# Mutating a minibinder against a Pseudonocardia sigma factor

The target is an ECF-family RNA polymerase sigma subunit from Pseudonocardia: MTGSEAEREGDEPSRAARTAELNHAAAAAAAGDPRARDAFLEMIRQPILRYCRARVGPSVRVQTGEDVAQDVLMAVVEALPRYRPSEVPAMAFIYGIARNKVADSLRASGRDRSDPTDVLPDSISTAPEPEENAMISADARQLRKLLDQLPPAHREVLVLRVAMQFSAEETARAVGSTPGAVRVTQHRALAKLRALLAEQMADQPR

The starting binder has 78 residues: MTKKELFKKLRQLAKEFALYAFGLPQGMTAEQVAADPNISPAEKAEWQAVSDYIDDFIDAEQALDEALDAALGGGSND

Folding the sequences together gives this model.
């Protein structure tokens, strides 16, 4: 055990309490209590918003991250009556829905570009940028661009650890891996981000 | 750009991206988030946890990189 593991060990009881609280709220919501449902949705709203914003980005022709997050919350409500809390932790339940909704949104955006009948001039793709540019700084856009250059598995691990604050164990369960492999992937992802940033800074326009 | 400058820049970018993901005004410092009366205490705590995690993540990677450089004899003739 190292000092960093001791720090996480001290954080793990607090995380375990939050996980237990979330699982309890999810179970009550699944049982049909409308107040429990509302409480559960409030608990997950911010992590879902952060994940969707991080993955979808500010400038899409189809949906914003906020639009996708709303779709996720609605899908969670629809899925709650069939949710089995004894079989699936609440975080895995909401992540599965969020991942699928994000994938659908990104596919619709890529489908618009790759579909010959729906391919639009670049001038159309620039029209909705002004209000979304006002919501995101150049620095935040730069990081998103770097994340988009990572292998998908690397990007997902970073987004889960940061935006949803998943532990290495929670991340591993979500992506079908092990906590050790997640930590290795984190390290490799950061090294690649650093290398990509070095390249961008060398090519940076004035 | 030195490795130290790259780590500093990545930290800056990651925190600005976190502000975006939180839907918070761009350019806010940790002190400004903590002091903002329009941000709920729960959201302040969540942002602080993410900000601290970013710092810990970058610091750990920088420390590992520095330890590897020291182990490889950073003045060697290789």
């Amino acid at each position: 055990m190292t000092g960093s593991e001791a720090e996480r060990e001290g954080d793990e009881p607090s995380r375990a309490a939050r996980t237990a609280e979330l699982n309890h709220a999810a179970a009550a919501a699944a049982a049909g209590d409308p107040r429990a449902r509302d409480a559960f949705l409030e608990m997950i709203r911010q992590p879902i918003l952060r994940y969707c914003r991080a993955r979808v980005g500010p400038s899409v022709r189809v949906q914003t991250g906020e639009d996708v997050a709303q779709d996720v919350l609605m899908a969670v409500v629809e899925a709650l009556p069939r949710y089995r809390p004894s079989e699936v932790p609440a975080m895995a339940f909401i992540y599965g829905i969020a991942r699928n909704k994000v994938a659908d949104s990104l596919r619709a955006s890529g489908r618009d570009r790759s579909d010959p009948t729906d391919v639009l001039p670049d001038s159309i793709s620039t029209a909705p940028e002004p209000e979304e540019n006002a919501m995101i700084s150049a620095d935040a856009r730069q990081l998103r661009k770097l994340l988009d250059q990572l292998p998908p598995a690397h990007r997902e691990v970073l987004v889960l650890r940061v935006a949803m604050q998943f532990s290495a164990e929670e991340t591993a369960r979500a992506v079908g891996s092990t906590p050790g492999a997640v930590r290795v992937t984190q390290h490799r992802a950061l090294a690649k981000l650093r290398a990509l940033l070095a390249e961008q800074m060398a090519d940076q326009p004035r | 750009m030195t490795k130290k400058e790259l780590f500093k820049k990545l930290r800056q970018l990651a925190k600005e991206f976190a502000l975006y993901a939180f839907g918070l005004p761009q350019g806010m410092t940790a002190e400004q988030v903590a002091a903002d009366p329009n941000i709920s205490p729960a959201e302040k705590a969540e942002w602080q946890a993410v900000s601290d995690y970013i710092d810990d993540f970058i610091d750990a990677e920088q420390a590992l990189d520095e330890a590897l450089d020291a182990a490889l004899g950073g003045g060697s003739n290789d």

Binder helix 1 lies against a hydrophobic target surface that includes L143, L147 and L197, with D139, R50 and R53 supplying charge nearby. Binder helix 3 meets target R161, V162 and the helix carrying Q186, H187, L190 and R194.

All structures and binding effects here are computed; no binder has been made or tested. Each mutant is built on, and compared with, the best design so far, the incumbent. Mutations always refer to the binder.

## F7S+F22L

F7 rests against target R194, and F22 against target R50. The pair has a neutral influence on predicted binding, so the starting design stays. S7 only grazes R194, while L22 keeps the R50 contact, suggesting that neither ring is essential.

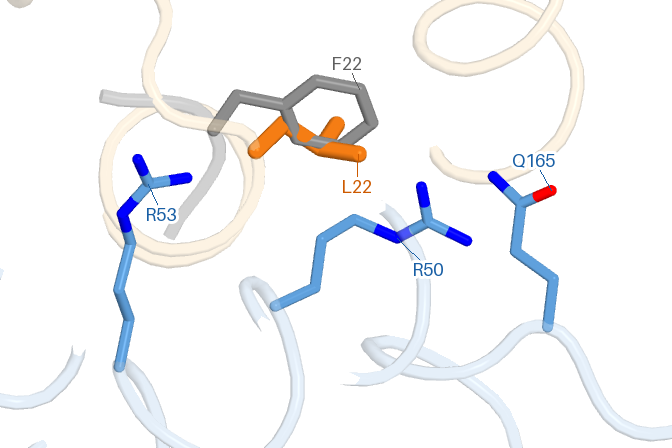
F22L, with the old side chain gray, the new one orange, and target R50, R53 and Q165 blue. Here and below, any dashes link polar atoms that lie close in one sampled model; the text follows the consensus of the predictions, so the two can differ.

## L6W+E16R

L6 contacts target R194, L197 and A198, while E16 hydrogen-bonds to target S137. It would seem that these mutations leave predicted affinity lower, and they are dropped. R16 trades the S137 bond for a salt bridge to target D139, and W6 reaches target L190 and L193. The binder shifts, perhaps to accommodate the bulky indole.

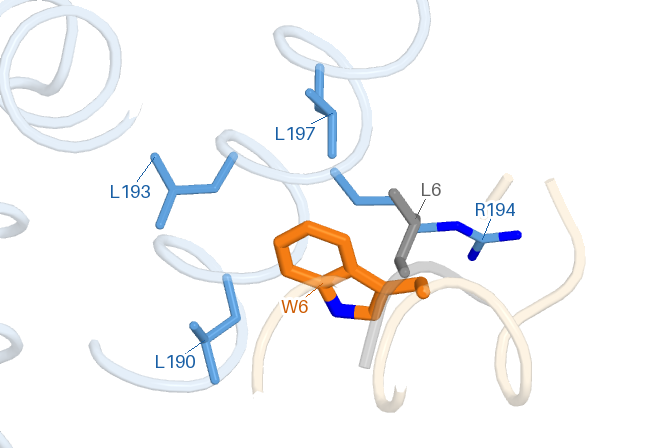
L6W near target L190, L193, R194 and L197, with the old binder laid onto the new pose.

## F17I+L64Y

F17 sits among target A54, A140, L143, R144 and L147; L64 brushes target H187. The prediction classes this mutant as affinity-reducing, so it is discarded. Although Y64 leans on H187, I17 loses R144 and L147. Isoleucine may be too short to fill the ring's place.

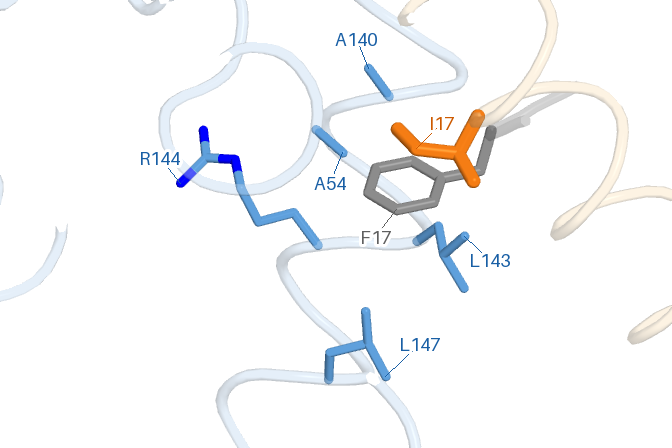
F17I among target A54, A140, L143, R144 and L147.

## A14R+F57L

A14 scarcely reaches target L143, and F57 covers target L158, Q186 and L190. This variant is expected to bind far more weakly than the incumbent and is rejected. No reliable complex emerges, so any reason is a guess, but a long, charged arginine may not fit beside L143.

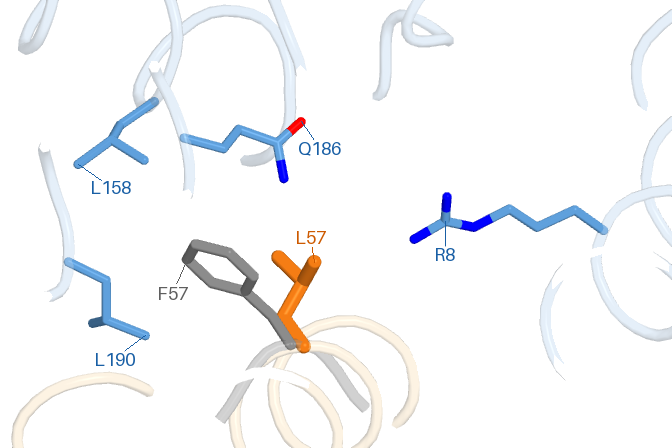
F57L laid onto the earlier pose, near target R8, L158, Q186 and L190.

## L13P+F57M

L13, in helix 1, contacts target D139, Q142, L143 and L197; F57, in helix 3, meets target L158, Q186 and L190. The thing to know about this pair is that it greatly strengthens the modelled interaction, making it the incumbent.

M57 settles against target R161 and V162, where a flexible chain may fit better than a ring. P13 makes only glancing contacts, and binder K9 and Q12 lose their bonds to D139. Proline also tends to strain helices, so the large gain is hard to explain, and neither mutation can be credited alone.

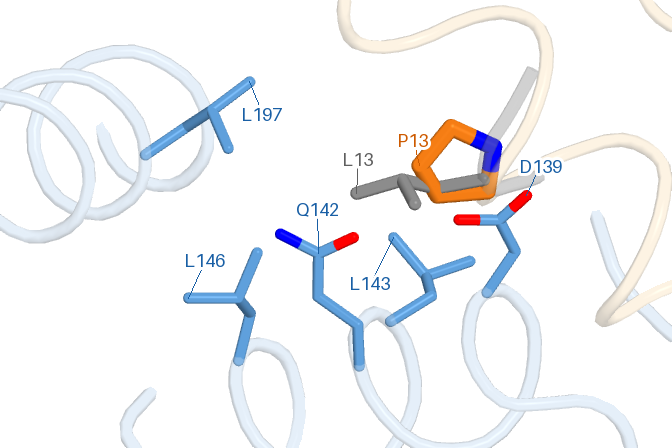
L13P beside target D139, Q142, L143, L146 and L197.

## Y20M+M57Y

Y20 lies against target R53, G57, P58 and I136, and M57 against target R161 and V162. Together the mutations strongly disfavor predicted binding and are dropped. There is no trustworthy pose to inspect; losing the broad ring at 20 or crowding position 57 could be responsible.

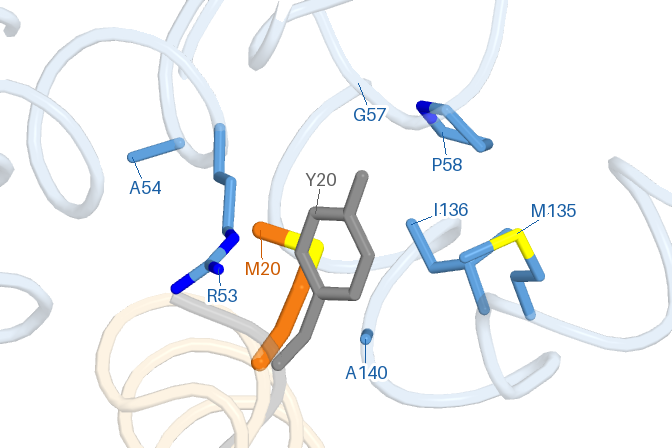
Y20M laid onto the earlier pose, near target R53, G57, P58 and I136.

## Q12K+I54Y

Q12 now only skims target D139, while I54 rests on target V162. Computed affinity would seem to end up lower, so the incumbent stands. K12 gains a salt bridge to D139, but Y54 hardly meets V162. The new charge pair may not repay the lost hydrophobic fit.

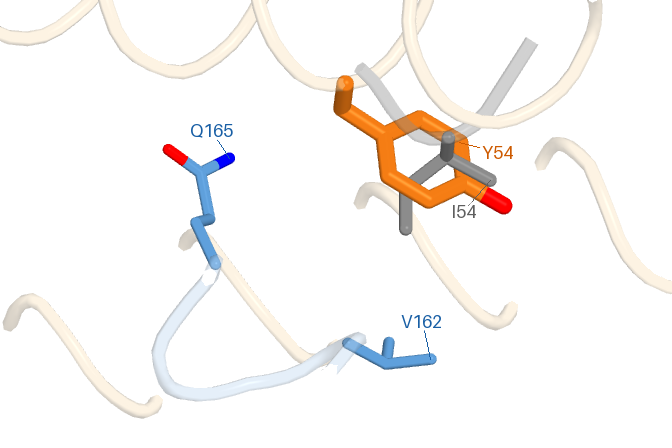
I54Y beside target V162 and Q165.

## K9I+E61W

K9 touches target M201; E61 hydrogen-bonds to target H187 and contacts L190. The predicted classification is affinity-neutral, and neither mutation is kept. W61 spreads over target L158, R161, V162 and L190 and hydrogen-bonds to Q186. However, I9 contributes little, and the H187 bond and some contacts of binder L6 and F7 disappear, so gains and losses plausibly cancel.

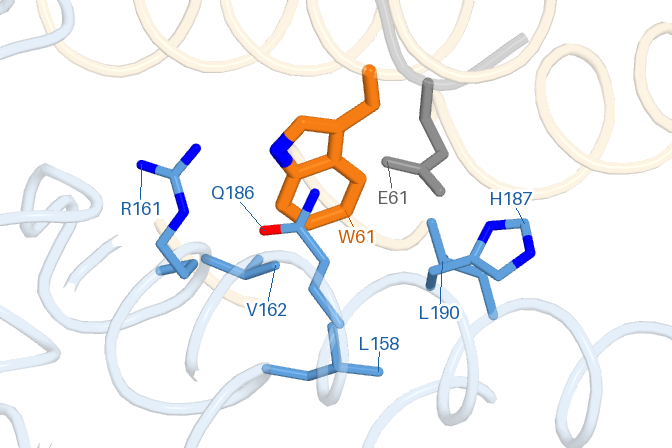
E61W among target L158, R161, V162, Q186, H187 and L190.

## E16R+A18Q

E16 bonds to target S137, and A18 sits at the edge of target V162, A163 and Q165. This variant is predicted to bind much more weakly than the incumbent and is set aside. It has no dependable pose. Both mutants containing R16 lose ground, which hints that glutamate matters, though Q18 could also be too large.

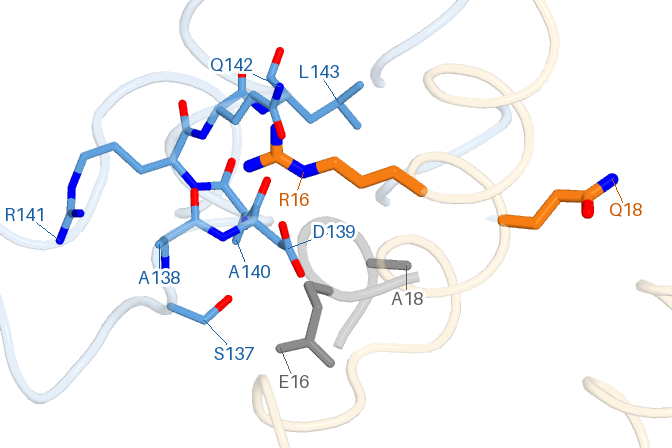
E16R+A18Q laid onto the earlier pose, with target residues S137 through L143.

## P13L+F22N

P13 lightly touches the target around D139 and L143, while F22 contacts target R50, M164 and Q165. The point to remember is that this pair strengthens the predicted interaction. It becomes the incumbent, retaining M57.

The restored L13 regains its original contacts, and binder K9 and Q12 bond to D139 again. N22 hydrogen-bonds to R50 and the backbone of target A163, which a phenyl ring cannot do. Either change could account for the gain.

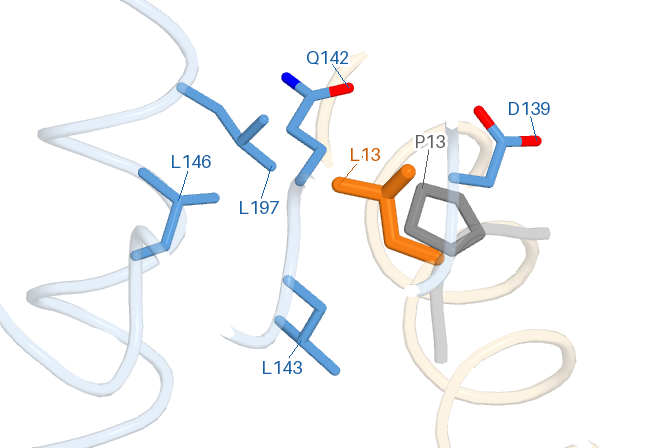
P13L beside target D139, Q142, L143, L146 and L197.

## L64Y+A71L

L64 now rests on target H187, whereas A71 has no consistent partner. The mutations have a neutral influence on modelled binding and are not kept. Y64 still meets H187 and L71 stays unengaged, so the added bulk apparently buys nothing.

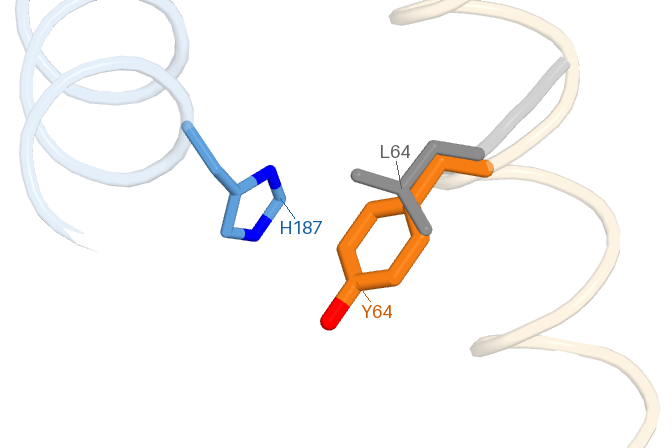
L64Y beside target H187.

## K9R+D65N

K9 forms a salt bridge with target D139, and D65 another with target R194. It would seem that predicted affinity stays where it was, as does the incumbent. R9 preserves its bridge and adds a hydrogen bond to target Q142, while uncharged N65 gives up the other bridge. These effects may offset each other, or both may be small.

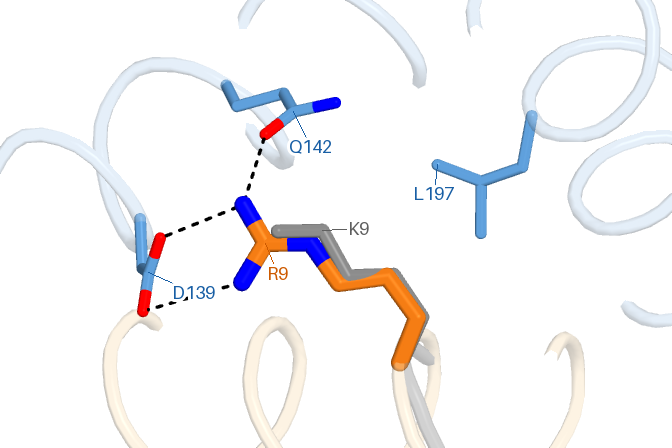
K9R beside target D139, Q142 and L197.

## L13K+A21E

L13 contacts the target patch including L143 and L197. A21 lies against target R50 and A163, its backbone bonded to R53. This mutant is classed as strongly affinity-reducing in the prediction and is rejected. The binder shifts, neither new residue holds a contact, and binder K9 and Q12 release target D139. Burying charges at these packed positions is probably costly, even with opposite charges nearby.

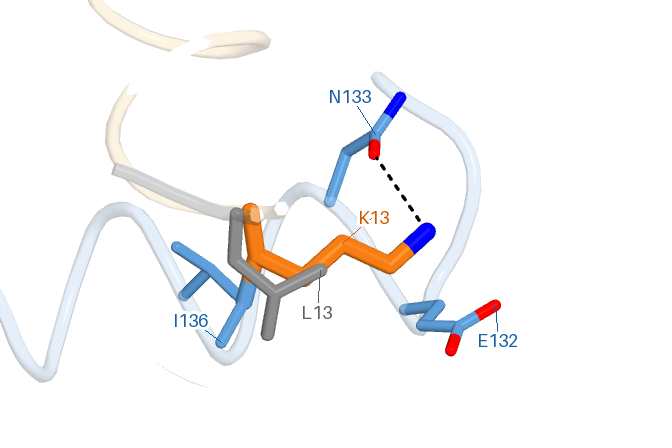
L13K with target E132, N133 and I136, the old binder laid onto the new pose.

## G23E+Q26Y

In the loop after helix 1, G23 grazes target R53, and Q26 hydrogen-bonds to target M135 and S137. Far weaker binding than the incumbent's is expected, so both mutations are dropped. No convincing pose is found. Tyrosine may fail to reproduce the amide's bonds, or the loop may need glycine's flexibility.

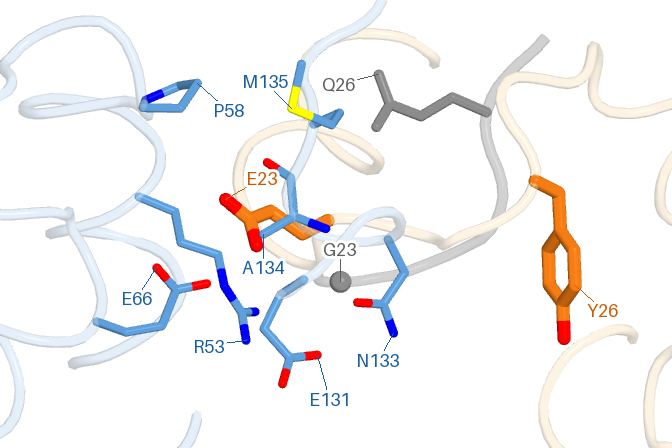
G23E+Q26Y laid onto the earlier pose, near target R53, P58, A134 and M135.

## L10Q+L64A

L10 contacts target L193 and L197, and L64 meets target H187. The thing to know is that this pair leaves the computed interaction about the same, so the incumbent remains. Q10 hydrogen-bonds to target R194 and the L190 backbone. That may compensate for A64 leaving H187 and binder D65 losing its salt bridge.

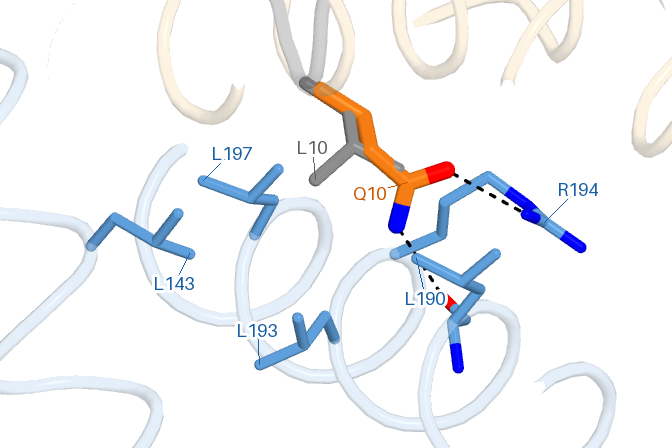
L10Q among target L143, L190, L193, R194 and L197.

## A60Y+E61Q

A60 has no lasting target contact; E61 bonds to target H187 and now pairs with R194. The influence on predicted binding is neutral, and neither mutation is adopted. Y60 finds no partner, while Q61 keeps the H187 bond without the salt bridge, suggesting that this charge is dispensable.

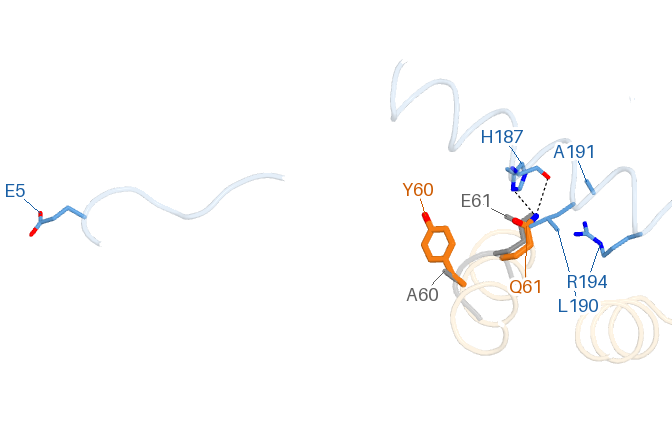
A60Y+E61Q near target H187, L190, A191 and R194.

## N22F+A60P

N22 hydrogen-bonds to target R50 and A163, while A60 sits unengaged in helix 3. Modelled affinity appears lower, and the incumbent holds. F22 touches R50 but makes neither bond, and P60 only brushes target R194. This fits a useful role for asparagine, although proline could be disturbing the helix.

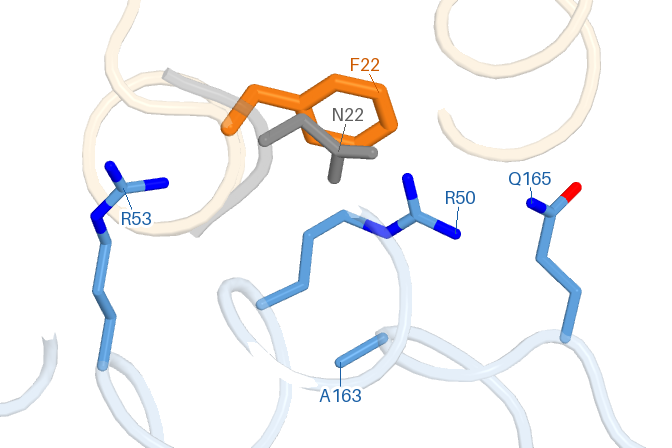
N22F beside target R50, R53, A163 and Q165.

## L10W+A21W

L10 lies against target L193 and L197, and A21 against target R50 and A163. The prediction is strongly affinity-reducing, so the mutant is discarded. Both rings find partners, including target L143 and V162 for W10, and target Y51 and A54 for W21. Yet binder F17 loses A54, and binder Y20 loses target R53 and G57. The tryptophans seem to displace well-placed neighbors.

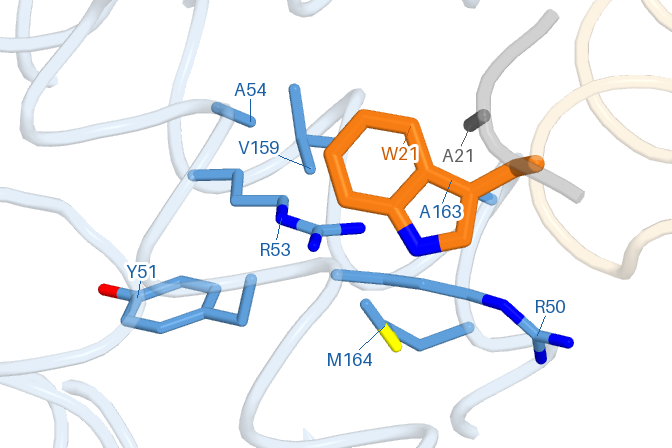
A21W among target R50, Y51, A54, V159 and A163.

## The final design

The best design comes from the P13L+F22N step and differs from the start by F22N+F57M. It has a confidently modelled interface and far better predicted binding than the starting binder.

Its sequence is: MTKKELFKKLRQLAKEFALYANGLPQGMTAEQVAADPNISPAEKAEWQAVSDYIDDMIDAEQALDEALDAALGGGSND

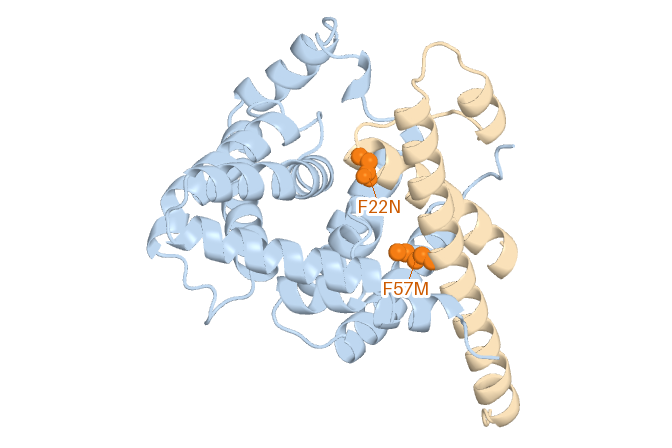
The final complex, with the target pale blue, the binder pale orange, and the N22 and M57 side chains as orange spheres.

## What this target wants

Because mutations come in pairs, preferences at single positions are inferences. Along binder helix 1, the predictions favor leucine at 13 and a large hydrophobic ring at 17 against target L143 and its neighbors, with tyrosine at 20 near target R53 and I136. Around them, they favor hydrogen-bonding side chains: E16 and Q26 for target S137, and N22 for target R50 and A163. On helix 3, they favor nonaromatic hydrophobic residues, I54 and M57, over target V162.

Binder positions 7, 9, 61, 64, 65 and 71 tolerate the substitutions seen in neutral mutants. The predictions argue against bulk or charge at binder A14, A18, A21 and G23, lysine at 13, arginine at 16, and new contacts won by dislodging established ones.